# Reshaping a minibinder for an archaeal HEPN domain-containing protein

The target is a HEPN domain-containing protein from Archaea, and the binder is a small helical protein.

Target sequence: MSEAKNKVRWCLNKAEKEKSQGGKHRGLIKTMPDKVLARQHLDKAEHNLTVFLANKKMGFYDWTISMAFYVMYHCCLAILAKQGYESRNQECTLALIGHFIEEKQLDEDFKRYLEAFQSNVKKEEEQILPMREKYQYTPVTEIDRQKVEELQTICQDILKDTKGILQD

Starting binder: MSEEQRRLARRARELADRMQEVLENADGEMDAEEVEEFEAALDEFTPVMAQFRAIMDSPEDRRVFADLYVRIILLYRRFMRIPLNQ

Folding the sequences together gives this model.
Amino acid sequence: MSEAKNKVRWCLNKAEKEKSQGGKHRGLIKTMPDKVLARQHLDKAEHNLTVFLANKKMGFYDWTISMAFYVMYHCCLAILAKQGYESRNQECTLALIGHFIEEKQLDEDFKRYLEAFQSNVKKEEEQILPMREKYQYTPVTEIDRQKVEELQTICQDILKDTKGILQD
Amino acid sequence: MSEEQRRLARRARELADRMQEVLENADGEMDAEEVEEFEAALDEFTPVMAQFRAIMDSPEDRRVFADLYVRIILLYRRFMRIPLNQ
């Protein structure tokens, strides 16, 4: 609870400092609510679900985790844009979403989405290191299909929830 | 590699090169047109790789496939981390 709020403050200060130094920021900025930007992010999330489904259909399972992450991440950015925030830092985005959940501005169901983000990031990093060697011997990774189906369900759920938020 | 395998590999490399160029030209941010260019190349890359996989049959073919597949995964990760231009 206070951890998320402290991280958000750090992210806001980070962006302010970086802008005062004349560079592009990699933090969090409070802006005017931006319905157009929010819709653009939602459209990108929907496009990435399409990419996820195409790769699943064609048997390219290994990077469906990355596609699911990008679907979820753009939903988060859409919510931030609607609330008047711009984030250029993944940690800051997740911290602000966590803060919204603590303040009851977002449904508790979003905790499940945040947990999926953390799980996906760790597993994706572990998968890359052996990947080139693996594909020289086995052209298709036999990933747990149950996990791919779970990721698809999570992506569809967050998209549905985000669409509802943007239309209120 | 057969002529068709070489053609598919060349197309996949061209698409990956296009995606990489978009990321390198993005000055820490991507505008809507850059995002669309990346996504269009990615949308074509997937079926090209599927076609290549369907006809590969040698250790060299598998090496080419693996190199391209790892390359697209790394390109996509970079794409995910670049902020959208406001």

Every structure and every effect on binding described here comes from a structure prediction model; none was measured in a laboratory.

## Near the end of helix 3

What happens when Phe79, near the end of the binder's helix 3, gives up its aromatic ring in the replacement Phe79→Leu? The candidate is predicted to destabilize the complex, so the starting design remains the running best. Phe79 lies against the target's Tyr70, whereas Leu79 has no reliably modelled position. Leucine is still greasy but lacks the flat ring, which may be why it is a poorer partner for this part of the target.

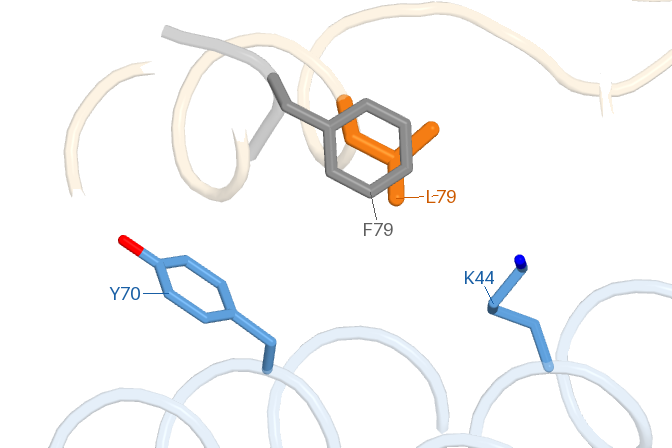
Phe79→Leu near the target's Lys44 and Tyr70, with the old side chain in gray, the new one in orange and the target's residues in blue. Throughout, dashed lines are the polar contacts of just the one model drawn; the discussion ignores those that don't recur across predictions.

## Helix 2, facing the target's Phe60 and Ala54

Thr46 sits in the middle of the binder's helix 2. How does the complex respond to Thr46→Val, which keeps the branched shape but swaps a hydroxyl for a methyl? This replacement is predicted to stabilize the complex by a large margin, and it is carried forward. Thr46 packs against the target's Phe60, while Val46 packs against the target's Ala54. Elsewhere, the binder's Arg53 gains a side-chain hydrogen bond to the backbone of the target's Gly59. Valine has no polar group to bury, which probably suits a nonpolar neighbor such as Ala54.

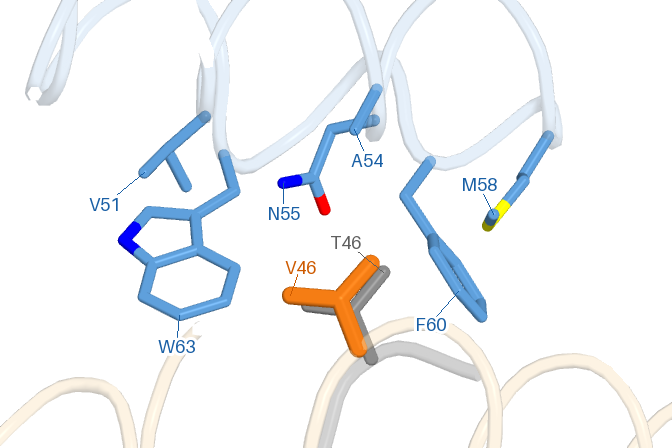
Thr46→Val with the target's Val51, Ala54, Asn55, Met58, Phe60 and Trp63.

## The two ends of helix 3

Does the charge at position 81, at the tail of helix 3, matter? Arg81→Asp reverses it. Compared with the running best, this candidate is predicted to destabilize the complex strongly, and it is not kept. Arg81 hydrogen-bonds to the target's Tyr70 and packs on its ring; Asp81 only grazes the target's Gln90. The neighboring Met80 also loses its backbone hydrogen bond to the target's His74. The shorter, oppositely charged side chain may contribute by giving up Tyr70, though these contacts alone do not account for so large an effect.

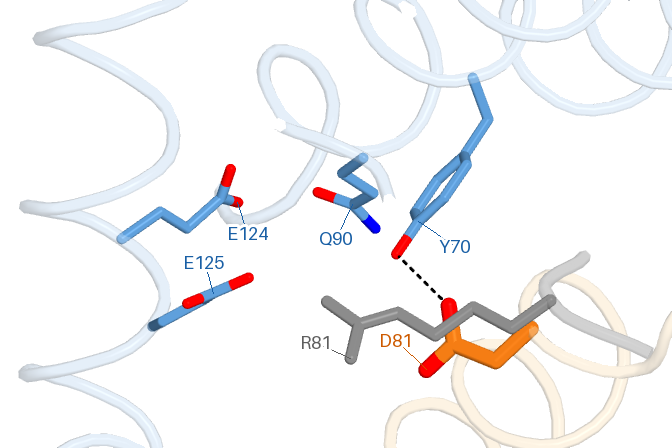
Arg81→Asp with the target's Tyr70, Gln90, Glu124 and Glu125.

Toward the other end of helix 3, can position 65 accept a long charged side chain in the replacement Phe65→Arg? The complex is predicted to be strongly destabilized, and the running best stands. Phe65 packs its ring against the target's Phe60, but Arg65 cannot be placed with any certainty. A likely reason is that a positive charge is a poor substitute for an aromatic ring beside another aromatic ring.

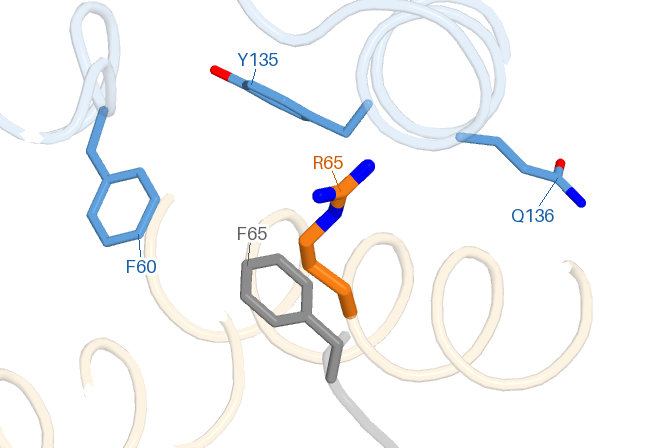
Phe65→Arg with the target's Phe60, Tyr135 and Gln136.

## The last turn of helix 3

Met80 is a flexible, greasy residue in the last turn of helix 3. What does a small polar side chain do there, in Met80→Asn? It is predicted to stabilize the complex, and this candidate becomes the running best. Met80 packs on the target's Lys44, Asn48 and Tyr70. Asn80 keeps the packing on Tyr70 and adds side-chain hydrogen bonds to the target's Asn48 and His74, while the backbone hydrogen bond to His74 remains. Asparagine probably suits this spot because two of its neighbors on the target are themselves polar.

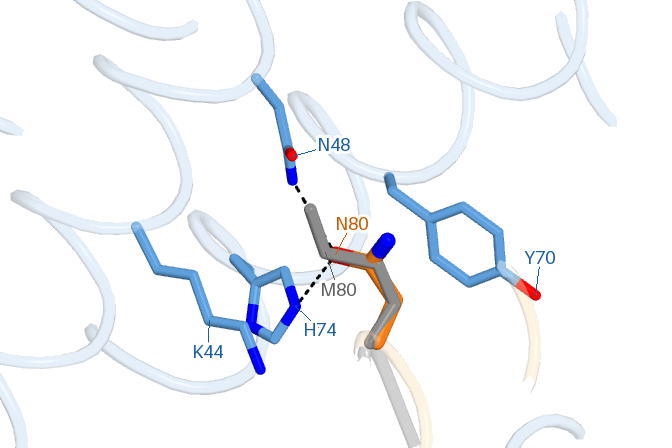
Met80→Asn with the target's Lys44, Asn48, Tyr70 and His74.

Would a larger aromatic side chain serve at position 79? Phe79→Trp tests that on the updated design. The candidate is predicted to destabilize the complex strongly and is set aside. Yet the contacts look the same before and after: both residues pack on the target's Lys44 and hydrogen-bond to it through their own backbone. Tryptophan's extra bulk may strain the fit, but the listed contacts do not show how.

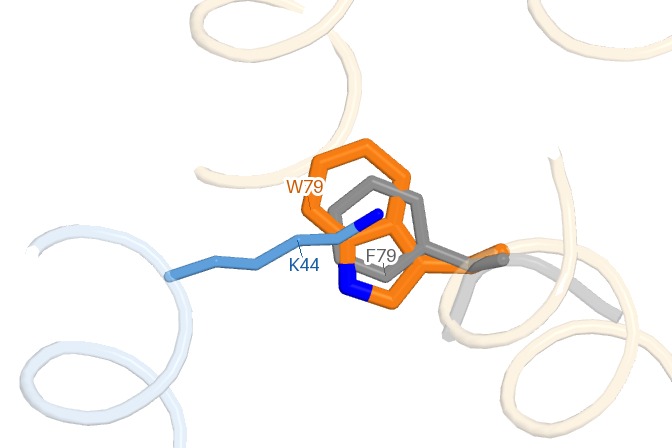
Phe79→Trp with the target's Lys44.

How does Arg81→Asp fare now that its neighbor is Asn80 rather than Met80? This time the replacement is predicted to leave the stability of the complex about where it was, so Arg81 stays. Arg81 hydrogen-bonds to the target's Tyr70 and forms a salt bridge with its Glu125; Asp81 instead hydrogen-bonds to the target's Gln90. With Asn80 already making polar contacts next door, less may depend on position 81, although this is only a guess from the changed background.

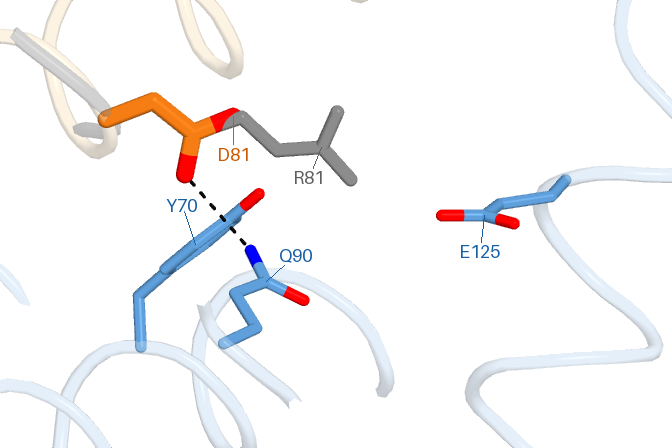
Arg81→Asp with the target's Tyr70, Gln90 and Glu125.

## The middle of helix 3

Ile73 sits midway along helix 3. Does it matter if this side chain becomes slightly shorter, as in Ile73→Val? The predicted effect on the complex is negligible, and the running best is unchanged. Ile73 packs on the target's Trp63 and Ile128, and Val73 keeps only Trp63. Valine is still nonpolar and only one carbon smaller, which may explain the small effect.

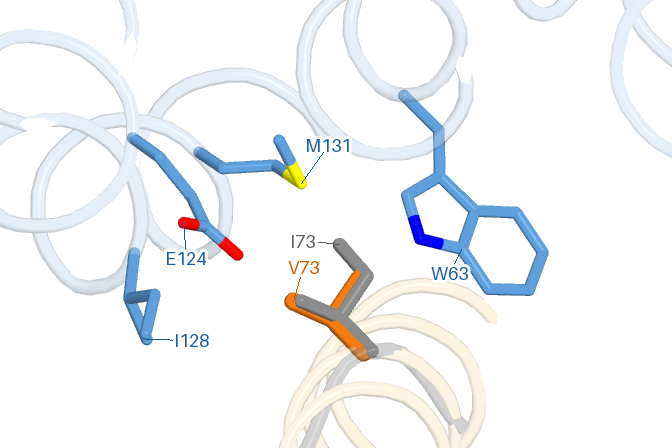
Ile73→Val with the target's Trp63, Glu124, Ile128 and Met131.

Farther along the same helix, how much does the complex depend on the large ring of Tyr76? Tyr76→Ser removes it. The complex is predicted to be about as stable as before, and the candidate is not carried forward. That is surprising, because Tyr76 hydrogen-bonds to the target's Asn48 and packs on its Trp63, Met67 and Tyr70, while Ser76 makes only faint contact with Trp63 and Met67. New contacts elsewhere, such as the binder's Val46 on Trp63, may compensate, but the contacts do not settle it.

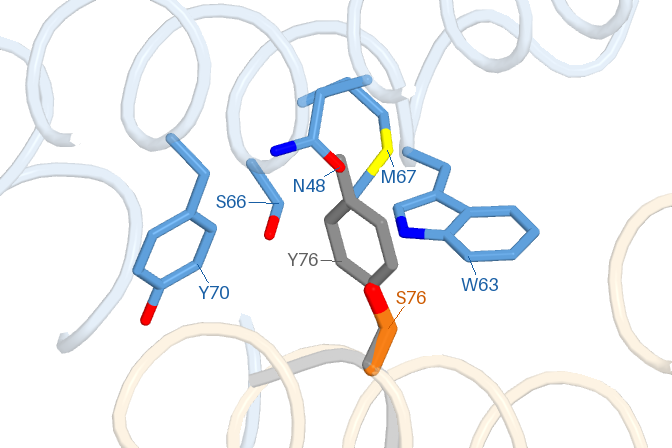
Tyr76→Ser with the target's Asn48, Trp63, Ser66, Met67 and Tyr70.

What if Leu74, also in this helix, is trimmed to the shorter Leu74→Val? Again the stability is predicted to stay roughly level, and Leu74 is retained. Leu74 packs on the target's Ile128, a contact Val74 does not hold steadily. Meanwhile the binder's Arg77 gains a salt bridge with the target's Glu124, which may offset the loss.

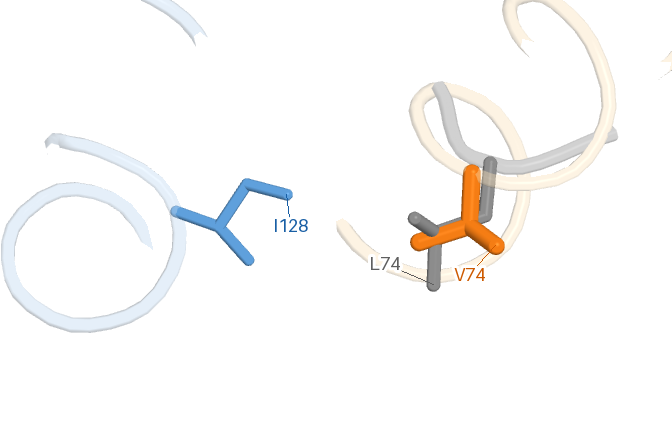
Leu74→Val with the target's Ile128.

Back at position 73, can a polar side chain replace a greasy one? Ile73→Gln is predicted to stabilize the complex, and it joins the running best. Gln73 still packs on the target's Trp63 and Ile128, as Ile73 does, and adds a hydrogen bond to the target's Tyr135. Glutamine's likely advantage is that it is long enough to keep the packing while offering a polar end.

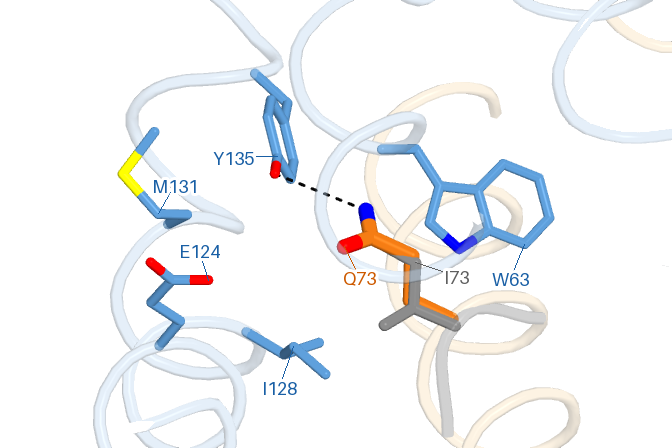
Ile73→Gln with the target's Trp63, Glu124, Ile128, Met131 and Tyr135.

Could an aromatic ring do better still in that place? With Gln73→Phe, the complex is predicted to be destabilized, so Gln73 stays. Phe73 packs more broadly, on the target's Trp63, Glu124, Ile128 and Met131, but the hydrogen bond to Tyr135 is gone. The binder's Arg53 also loses its hydrogen bond to the backbone of the target's Met58. Extra greasy surface apparently does not make up for the lost polar contact.

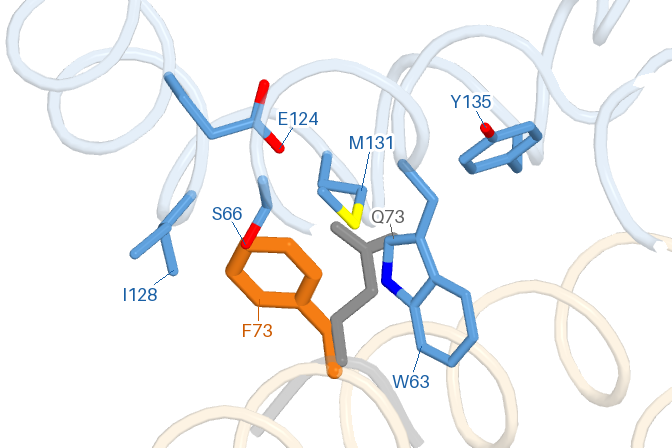
Gln73→Phe with the target's Trp63, Ser66, Glu124, Ile128, Met131 and Tyr135.

## The loop by the target's Lys24 and Arg88

Glu29 lies in the loop before helix 2. What is its charge worth, if Glu29→Ala removes it? The predicted stability barely moves, and the running best keeps Glu29. Glu29 forms salt bridges with the target's Lys24 and Arg88, whereas Ala29 has no lasting contact. Pairing charges also means stripping water from them, so the net gain from these salt bridges may be small.

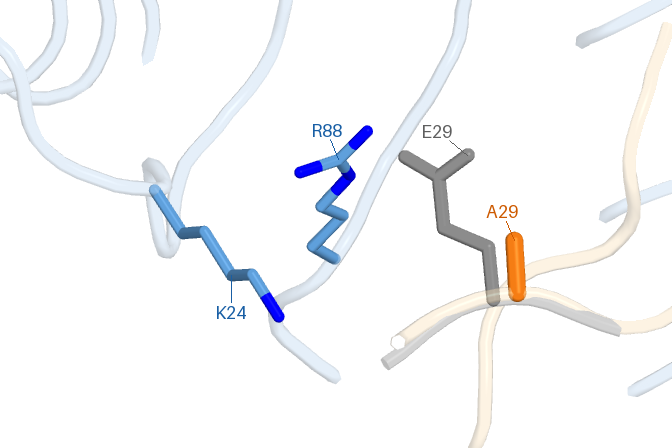
Glu29→Ala with the target's Lys24 and Arg88.

## Tyr76 again, and the middle of helix 2

Does position 76 respond differently to a nonpolar side chain, in Tyr76→Val? The complex is predicted to be neither clearly stabilized nor destabilized, and Tyr76 remains. Val76 still packs on the target's Met67 and Tyr70 but gives up the hydrogen bond to Asn48 and the packing on Trp63 and Ser66. The binder's Leu42 and Val46 both pick up contact with Trp63, which may help to balance the books.

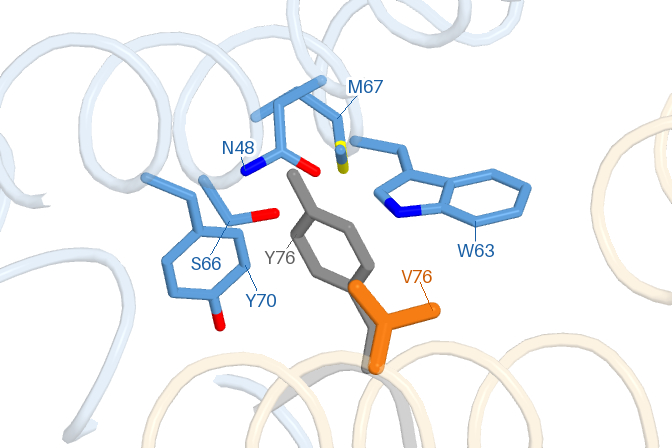
Tyr76→Val with the target's Asn48, Trp63, Ser66, Met67 and Tyr70.

Met49, in helix 2, is flexible; would the more compact Met49→Leu change anything? It is predicted to have next to no effect on stability, and Met49 is kept. Met49 only brushes the target's Phe60, while Leu49 packs against it more firmly. Exchanging one nonpolar side chain for another of similar size may simply be too mild a change to register.

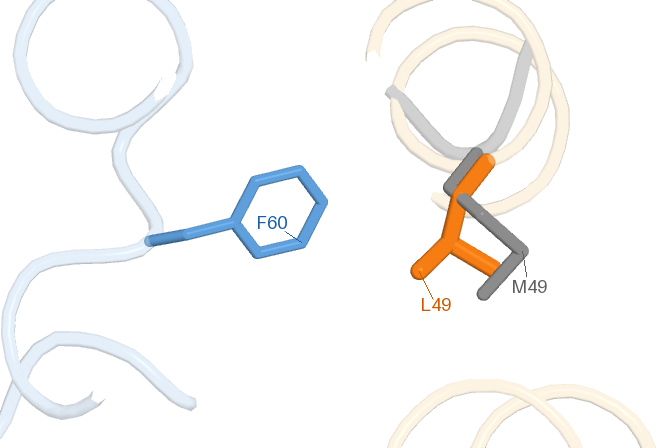
Met49→Leu with the target's Phe60.

## The finished design

The overall best carries Thr46→Val, Met80→Asn and Ile73→Gln, and is predicted to stabilize the complex by a large margin relative to the starting design.

Final binder: MSEEQRRLARRARELADRMQEVLENADGEMDAEEVEEFEAALDEFVPVMAQFRAIMDSPEDRRVFADLYVRIQLLYRRFNRIPLNQ

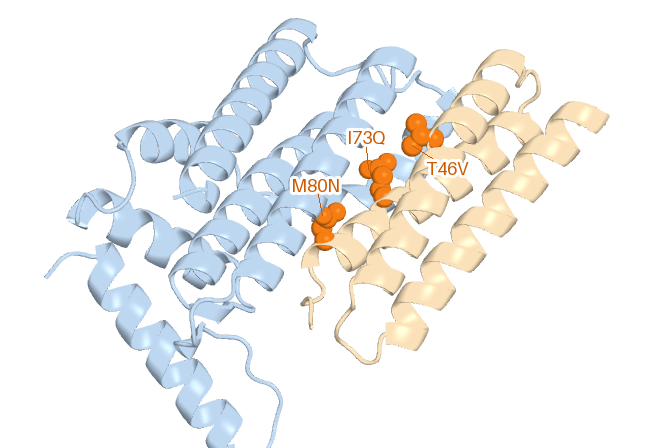
The whole final complex, with the target in pale blue, the binder in pale orange and the side chains that differ from the start as orange spheres.

## What this target wants from a binder

The predictions favor a nonpolar, branched side chain at binder position 46, where valine outdoes threonine near the target's Ala54 and Asn55. On helix 3, they favor phenylalanine at 79, since both the smaller leucine and the larger tryptophan fare worse. They also favor phenylalanine over arginine at 65, beside the target's Phe60.

Two positions reward polar side chains that still pack. Glutamine at 73 reaches the target's Tyr135 while touching Trp63 and Ile128, and it is preferred to both isoleucine and phenylalanine. Asparagine at 80 finds partners in the target's Asn48 and His74.

Arg81 is the safer choice over aspartate, but its importance seems to depend on the surrounding design. Positions 29, 49, 74 and 76 tolerate the replacements tried, even where contacts disappear, so a long contact list is not proof of importance.

What the predictions advise against is a charge in place of Phe65, a change of size at Phe79, and added greasy bulk at 73 at the expense of its hydrogen bond.